Editing an antibody Fv against a ribosomal L51/S25/CI-B8 domain protein

The target was the ribosomal protein L51/S25/CI-B8 domain protein from Oligohymenophorea, or possibly one domain of it: MSSWQKLIGTNLRELRFVFCQNSQRSLGLRNYIAKNYWNLKNQNPNFPLIVRECEEADPYIIARYQYGVEKKAFAANNNEAEIENIIKTLVEQSNKVNNQMQK

The starting heavy chain (HC) and light chain (LC), each numbered sequentially, were: VH: EVQLVQSGAEVKKPGASVKVSCKASGYYFTIYYIHWVRQAPGQGLEWIGGINVYDGKTVYRRKFQGRVTMTADTSTSTVYMELSSLRSEDTAVYYCARLGFTGALGVWGQGTLVTVSS VL: DVQVTQSPSSLSASVGDRVTITCRSSQSIGSSNVKSYLSWYLHKPGKAPQLLIYEVSNRFSGVPDRFSGSGSGTDFTLTISSLQPEDFATYYCMQLYLLRITFGQGTKVEIK

The two are predicted to dock like this:
């Protein structure tokens, strides 16, 4: 378990994944979810980890932070490792996001 | 339309093996586990196991550990369940079903009757 | 292993009756370090099972609103508010825990 994965429930209030089941553009996000979703959910049982399957949708990931700010990261045409890095960035940037809201 | 279509009925002798197929269509299905459930005559639903279609990792009910093998072929969108060392009590209708992120089985195959008789 | 016990094992009722089926799990839904899920299914002879209720209380798409689910902890209930002729079937609760599935023994509902 990576150090950033332990911080998901601490740093964020919600993670939401949106993708098309059939789109090549969503393949990396779909594969990441296929491999990791149940492990992440089992480790974070009270954390909202939301998967939305939409027709014709470009894939994206939304993180919600403590003051209600949401950050959207586009995920089209990223492989699994790139998707993981996107999620890691969303988790690790919580101090920056929260400090901007207080200024 | 999301569908799971299973292979046809099988008749086997005790001690043999059976391999049932489950072909998915309507979506690119690698993000979902496929689980197998059976119902013997006069009995309730019984879970056998599940497979992560993407990487082939499996979880089996202890009762079937050592007798069941589940595999997936992503090029044909097909999952297989093989049950070995068949006994008469393995006579049942076998279903494949897709596990959603809701933790529920929302899509089911039509069922495959496997009859084990001498 | 997780155990799931349904009651009653069968019942007879008339069209229009309120029917209640209970499900008890040895594993609390809300007390674990790991997420656990509870769902309800309808099964008729010769047909595949059909999902009715997921995550305790949410109706699956296309399921009539006479079906409802409730419960918490280890005790769960499926209610059919006004039984219809097409509701003759066997009903199952199911728990998912650590990607493992346990079904209740089933409740056969017979229409008088």
């Amino acid at each position: 378990m990576s150090s950033w994965q332990k911080l998901i429930g601490t740093n964020l209030r919600e993670l939401r994944f949106v993708f098309c089941q059939n789109s090549q553009r969503s393949l990396g996000l779909r594969n990441y979810i296929a491999k990791n979703y149940w492990n992440l959910k089992n480790q974070n049982p009270n954390f909202p980890l939301i998967v939305r399957e939409c027709e014709e949708a470009d894939p994206y990931i939304i993180a919600r932070y403590q003051y209600g700010v949401e950050k959207k990261a586009f995920a089209a045409n990223n492989n699994e490792a790139e998707i993981e890095n996107i999620i890691k960035t969303l988790v690790e940037q919580s101090n920056k996001v929260n400090n901007q809201m207080q200024k | 339309e999301v569908q799971l279509v299973q292979s046809g009925a099988e008749v086997k002798k005790p001690g043999a093996s059976v391999k049932v197929s489950c072909k998915a269509s309507g979506y690119y299905f690698t993000i979902y586990y496929i689980h197998w459930v059976r119902q013997a005559p006069g009995q309730g639903l019984e879970w056998i196991g599940g497979i992560n279609v993407y990487d082939g990792k499996t979880v089996y009910r202890r009762k079937f550990q050592g007798r069941v093998t589940m595999t997936a072929d992503t090029s044909t969108s097909t999952v297989y369940m093989e049950l070995s060392s068949l006994r008469s009590e393995d006579t049942a209708v076998y279903y494949c079903a897709r596990l959603g992120f809701t933790g529920a089985l929302g899509v089911w195959g039509q069922g495959t009757l496997v009859t084990v008789s001498s | 292993d997780v155990q799931v016990t349904q009651s009653p094992s069968s019942l007879s009722a008339s069209v229009g009756d309120r029917v209640t089926i209970t499900c008890r799990s040895s594993q609390s839904i809300g007390s674990s370090n790991v997420k656990s899920y509870l769902s309800w299914y309808l099964h008729k002879p010769g047909k595949a099972p059909q999902l009715l209720i997921y995550e305790v209380s949410n109706r699956f798409s296309g399921v009539p609103d006479r079906f409802s689910g409730s419960g918490s902890g280890t005790d769960f209930t499926l209610t059919i508010s006004s039984l219809q002729p097409e509701d003759f079937a066997t009903y199952y609760c199911m728990q998912l825990y650590l990607l493992r599935i346990t079904f209740g023994q089933g409740t056969k509902v017979e229409i008088k």

All structures and binding effects here are predictions, so experiments might show otherwise.

The first variant carried LC V34->P in CDR-L1, where valine rested against target N42. The model suggested that this left recognition about the same. Proline also met N42, apparently substituting for valine, and the starting design remained the current lead.

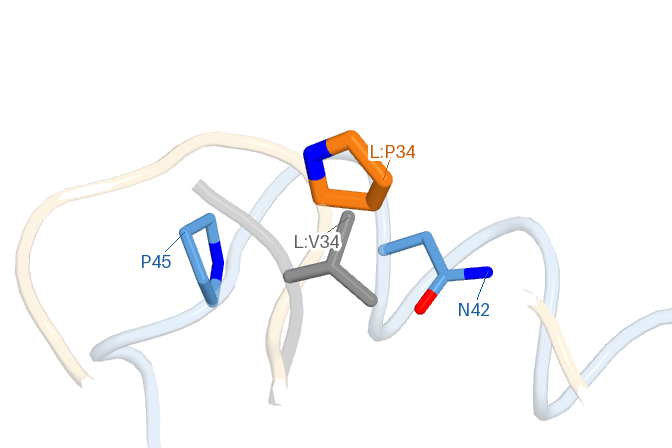
LC V34->P near target N42 and P45, with the old side chain gray, the new one orange and target residues blue. Here and below, any dashes link polar atoms that lie close in one sampled model; the text counts only contacts that most of the models share.

HC Y32->P was paired with HC R98->Y. The CDR-H1 tyrosine had hydrogen-bonded to target E53, while the CDR-H3 arginine had no stable target contact. With both applied, predicted binding weakened sharply, and the Fv could not be placed reliably. Proline cannot supply that hydrogen bond and may have distorted the loop, though the arginine could also have been supporting CDR-H3.

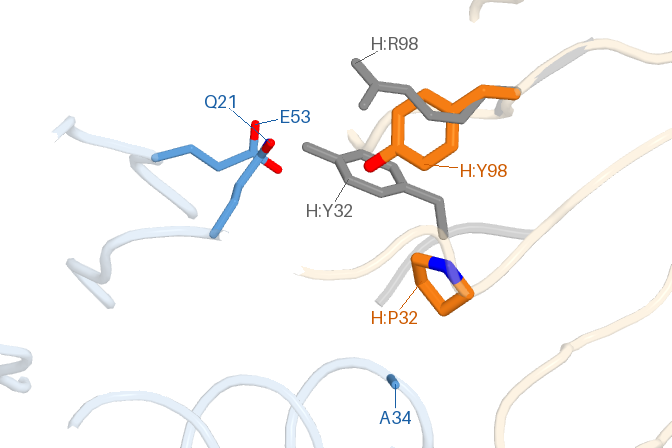
HC Y32->P and R98->Y laid onto the earlier pose, with target Q21, A34 and E53.

HC I31->L came with LC V34->A. The CDR-H1 isoleucine had touched target F19, R30 and A34, and the valine target N42. This pair was a predicted winner and became the current lead. Leucine kept F19 and A34 but exchanged R30 for I33, alanine lay against target N46, and LC K35 lost contact with target P45. Leucine may have fitted the hydrophobic patch better, a reading that needs the two edits separated.

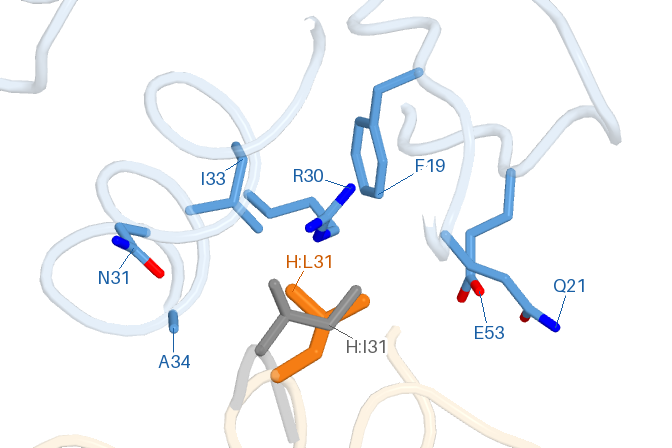
HC I31->L among target residues including F19, R30, I33 and A34.

Next came HC N52->V and HC F101->M. The CDR-H2 asparagine had hydrogen-bonded to the backbone of target A34, and the CDR-H3 phenylalanine had nestled against target I33, Y37 and V51. The variant was expected to bind far more weakly than the current lead. No dependable binding geometry emerged. Valine lacks a hydrogen-bonding side chain and methionine lacks a rigid ring, so either loss could have mattered.

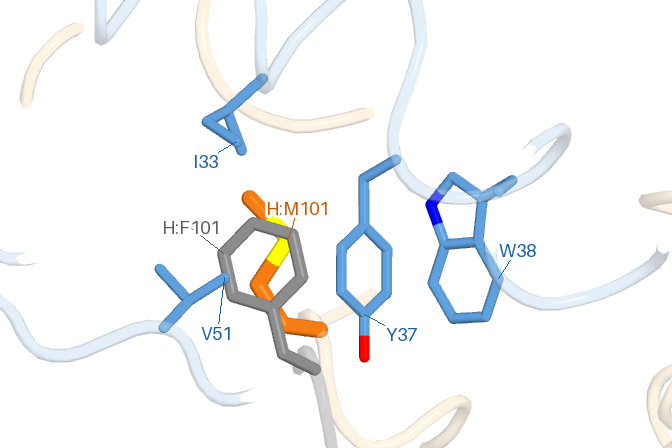
HC F101->M with target I33, Y37, W38 and V51.

HC Y33->T and HC F101->R replaced a CDR-H1 tyrosine lying against target W38 and the ring contacting target I33, Y37 and V51. According to the prediction, this variant bound worse than the current lead. Arginine retained Y37 and V51, with a backbone hydrogen bond to Y37 and a salt bridge to target E53, but lost I33. Threonine made no lasting contact, and LC A34 lost target N46. The new polar contacts probably did not repay the lost packing.

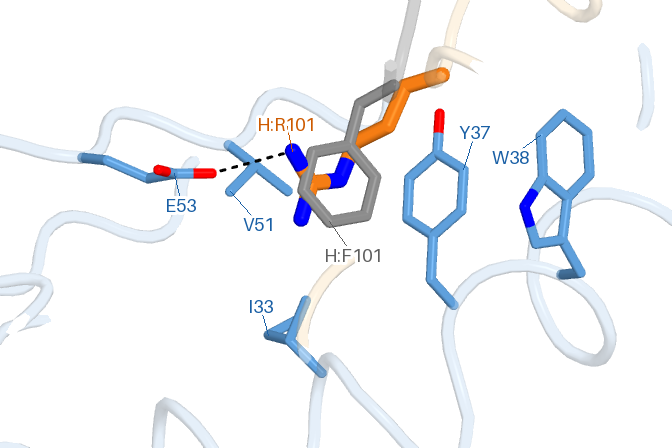
HC F101->R with target I33, Y37, W38, V51 and E53.

LC S31->H changed a CDR-L1 serine that hydrogen-bonded to target N46. The model suggested little effect on recognition, and the current lead stayed. Histidine only grazed N46, implying that this hydrogen bond contributed little.

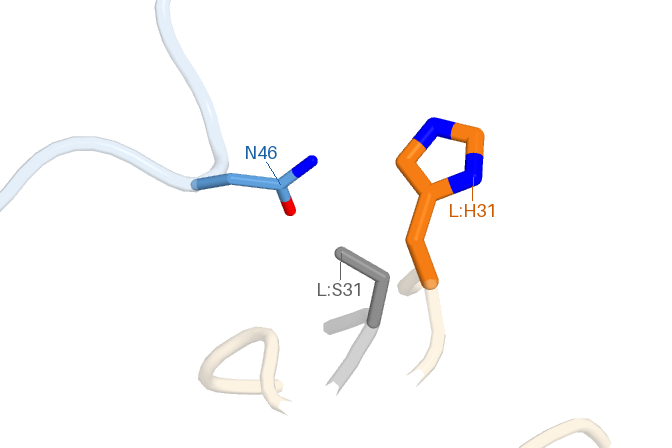
LC S31->H beside target N46.

LC A34->V and LC S36->T altered an alanine touching target N46 and a nearby serine with no regular target partner. With these applied, binding was predicted to persist largely unchanged, and neither was kept. Valine reached target P45 as well as N46, while threonine remained unengaged. Since restoring valine made little apparent difference, the earlier gain probably owed more to HC L31.

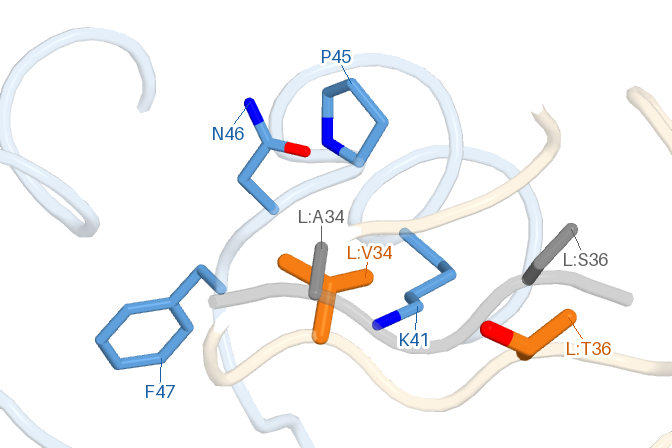
LC A34->V and S36->T with target K41, P45, N46 and F47.

HC Y54->D replaced a CDR-H2 tyrosine that lay along target helix residues N31, A34 and K35 and hydrogen-bonded to target E80. This edit was a predicted loser by a wide margin, leaving no trustworthy pose. Aspartate was probably too short to cover the helix, and its negative charge may have repelled E80.

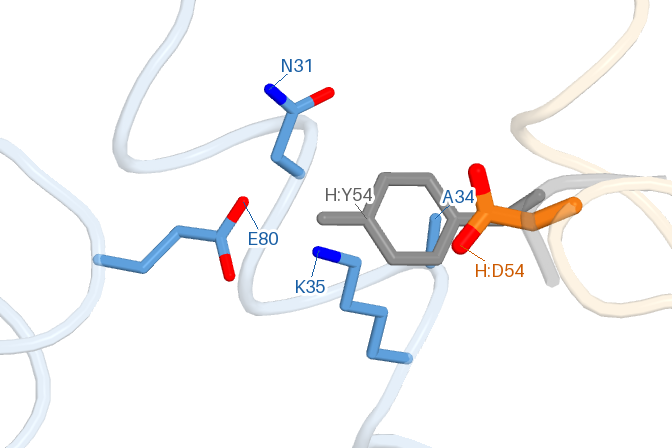
HC Y54->D with target N31, A34, K35 and E80.

HC L31->N and HC Y32->R changed the leucine against target F19, I33 and A34 and the tyrosine bonded to target E53. The variant was expected to bind much more weakly than the current lead, and its position on the target was uncertain. Polar asparagine likely suited the hydrophobic patch poorly. Arginine can pair with glutamate, but its own effect could not be separated here.

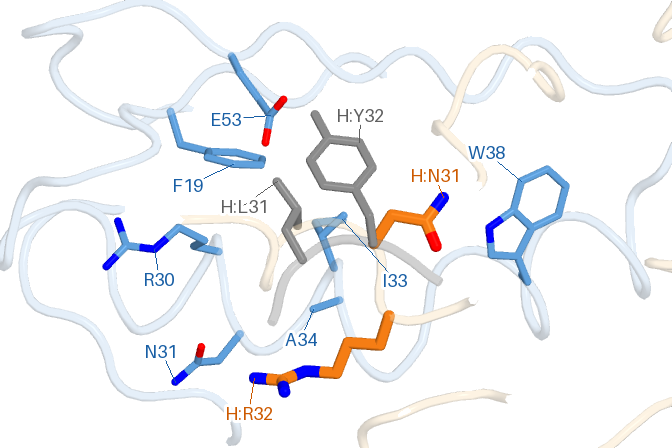
HC L31->N and Y32->R among target residues including F19, I33, A34 and E53.

HC L99->R in CDR-H3 accompanied LC L98->H in CDR-L3. These leucines had touched target W38 and N42, respectively. According to the prediction, the variant bound far worse than the current lead, with no reliable complex. Placing a charge where leucine had covered tryptophan was a plausible cause, although histidine may have contributed.

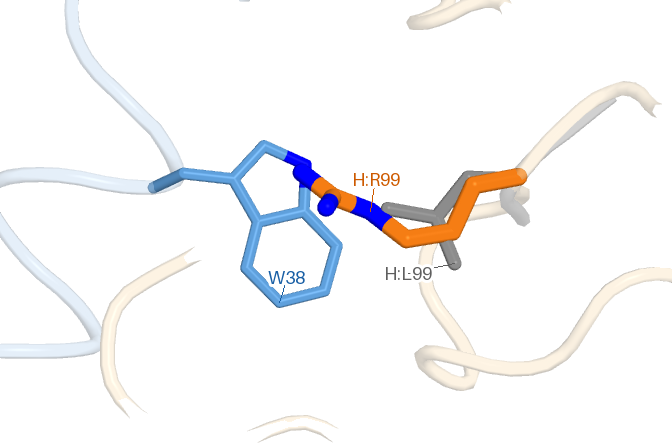
HC L99->R beside target W38.

HC Y54->E and HC G103->R replaced the tyrosine contacting target N31, A34, K35 and E80, and a CDR-H3 glycine that brushed target W38. The model suggested that the pair severely hindered recognition, and it settled on no clear pose. Glutamate probably shared aspartate's problems of lost ring packing and like charge near E80, while arginine may have crowded W38.

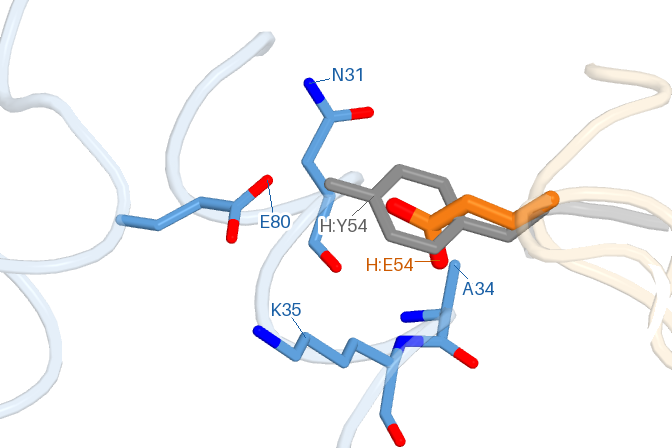
HC Y54->E laid onto the earlier pose, with target N31, A34, K35 and E80.

LC L96->I and LC L98->Y changed CDR-L3 leucines resting on target W38 and N42, respectively. With both applied, predicted binding strengthened, and this variant became the current lead. Isoleucine preserved the W38 contact. Tyrosine stayed against N42 and added hydrogen bonding involving both its own backbone and that of N42. Those bonds may explain the gain, but neither edit was tried alone.

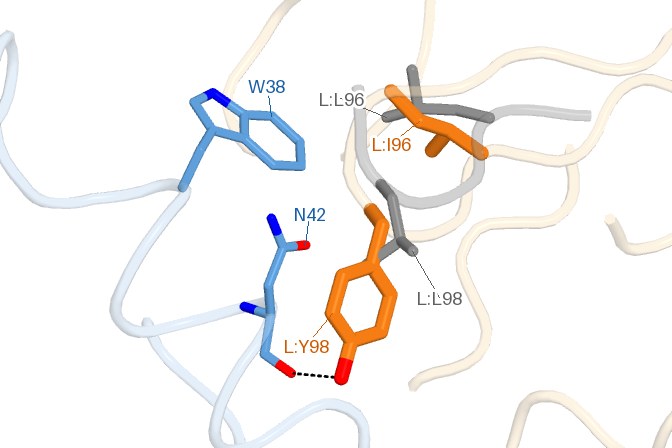
LC L98->Y and L96->I with target W38 and N42.

LC S31->P replaced the serine, which now simply leaned on target N46. The edit was roughly neutral for predicted binding and was not kept. Proline maintained that contact, again suggesting a tolerant position.

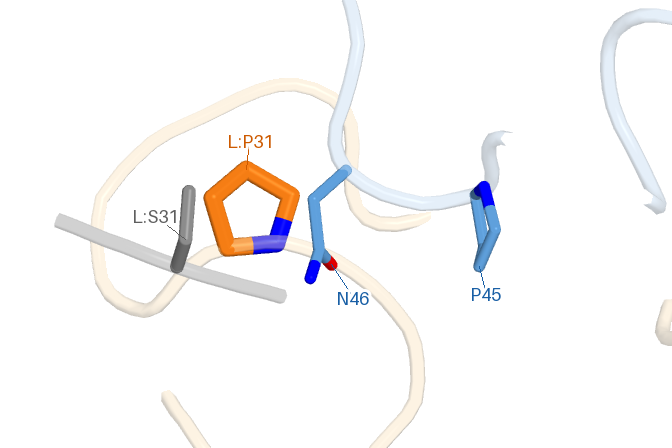
LC S31->P with target P45 and N46.

HC G100->L changed a CDR-H3 glycine in marginal contact with target W38. The variant was expected to bind more tightly and became the current lead. Leucine likewise only skimmed W38, although LC S31 gained a hydrogen bond to the backbone of target N46. Leucine's own contacts did not explain the gain; replacing a flexible glycine may have steadied the loop.

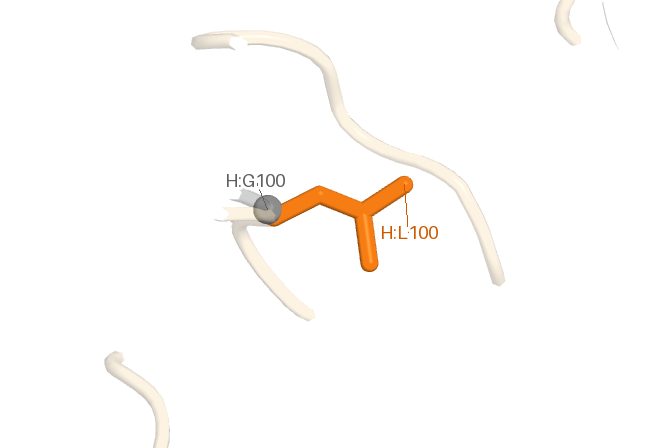
HC G100->L, with no target residue close enough to be drawn.

HC Y28->S was combined with LC S31->T. The CDR-H1 tyrosine had touched target Q21 and R30, bonding to Q21 through its backbone, while the serine had touched and hydrogen-bonded to target N46. According to the prediction, the variant bound about as well as the current lead, which stayed. Both new residues only brushed those partners, and LC A34 lost target N46, F47 and P48. HC L31 and Y32 gained packing against target E53, perhaps offsetting the losses.

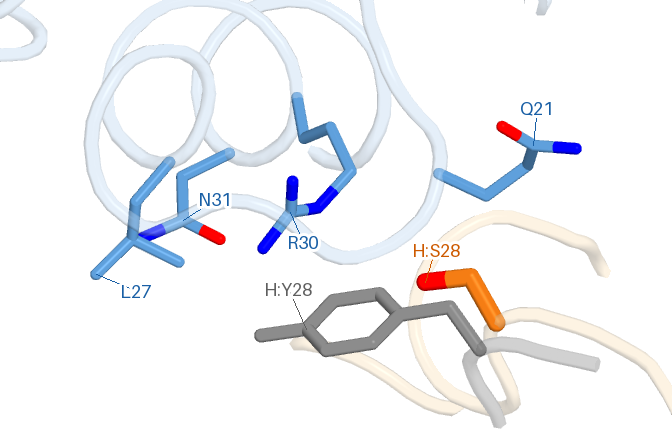
HC Y28->S with target Q21, L27, R30 and N31.

The best design overall carried HC I31->L and G100->L with LC V34->A, L96->I and L98->Y. It ranked far above the start in predicted binding and had a confidently modelled interface. Its sequence was: VH: EVQLVQSGAEVKKPGASVKVSCKASGYYFTLYYIHWVRQAPGQGLEWIGGINVYDGKTVYRRKFQGRVTMTADTSTSTVYMELSSLRSEDTAVYYCARLLFTGALGVWGQGTLVTVSS VL: DVQVTQSPSSLSASVGDRVTITCRSSQSIGSSNAKSYLSWYLHKPGKAPQLLIYEVSNRFSGVPDRFSGSGSGTDFTLTISSLQPEDFATYYCMQIYYLRITFGQGTKVEIK

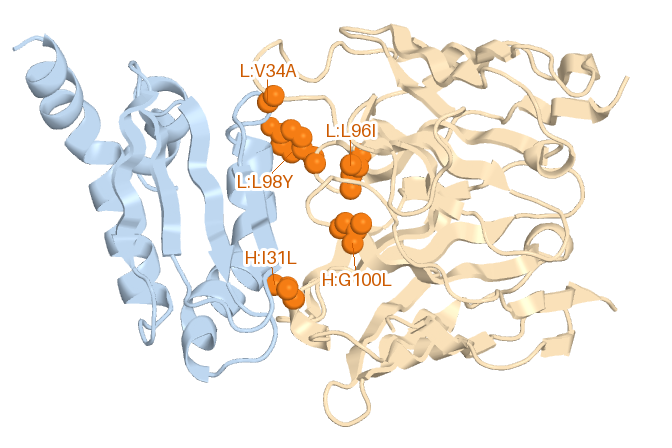
The whole final complex, with the target pale blue, the binder pale orange and side chains differing from the start as orange spheres.

The predictions favored hydrophobic and aromatic coverage of the target's helical surface and neighboring strands: HC L31 against F19 and A34, HC F101 against I33, Y37 and V51, and HC Y33 and L99 with LC Y37 and L99 around W38. The clearest case for keeping a side chain was HC Y54, which covered the helix while hydrogen-bonding to target E80. The favored design also had hydrogen-bonding residues at HC Y32, HC N52 and LC Y98, facing target E53, A34 and N42, respectively, though these were changed only in paired edits. Leucine was preferred to glycine at HC 100, while LC 31 and 34 tolerated several side chains.

The predictions argued against acidic residues at HC 54. With less certainty about individual blame, they also disfavored a polar residue at HC 31, proline or arginine at HC 32, valine at HC 52, arginine at HC 99 or 103, and loss of the rings at HC 33 and 101.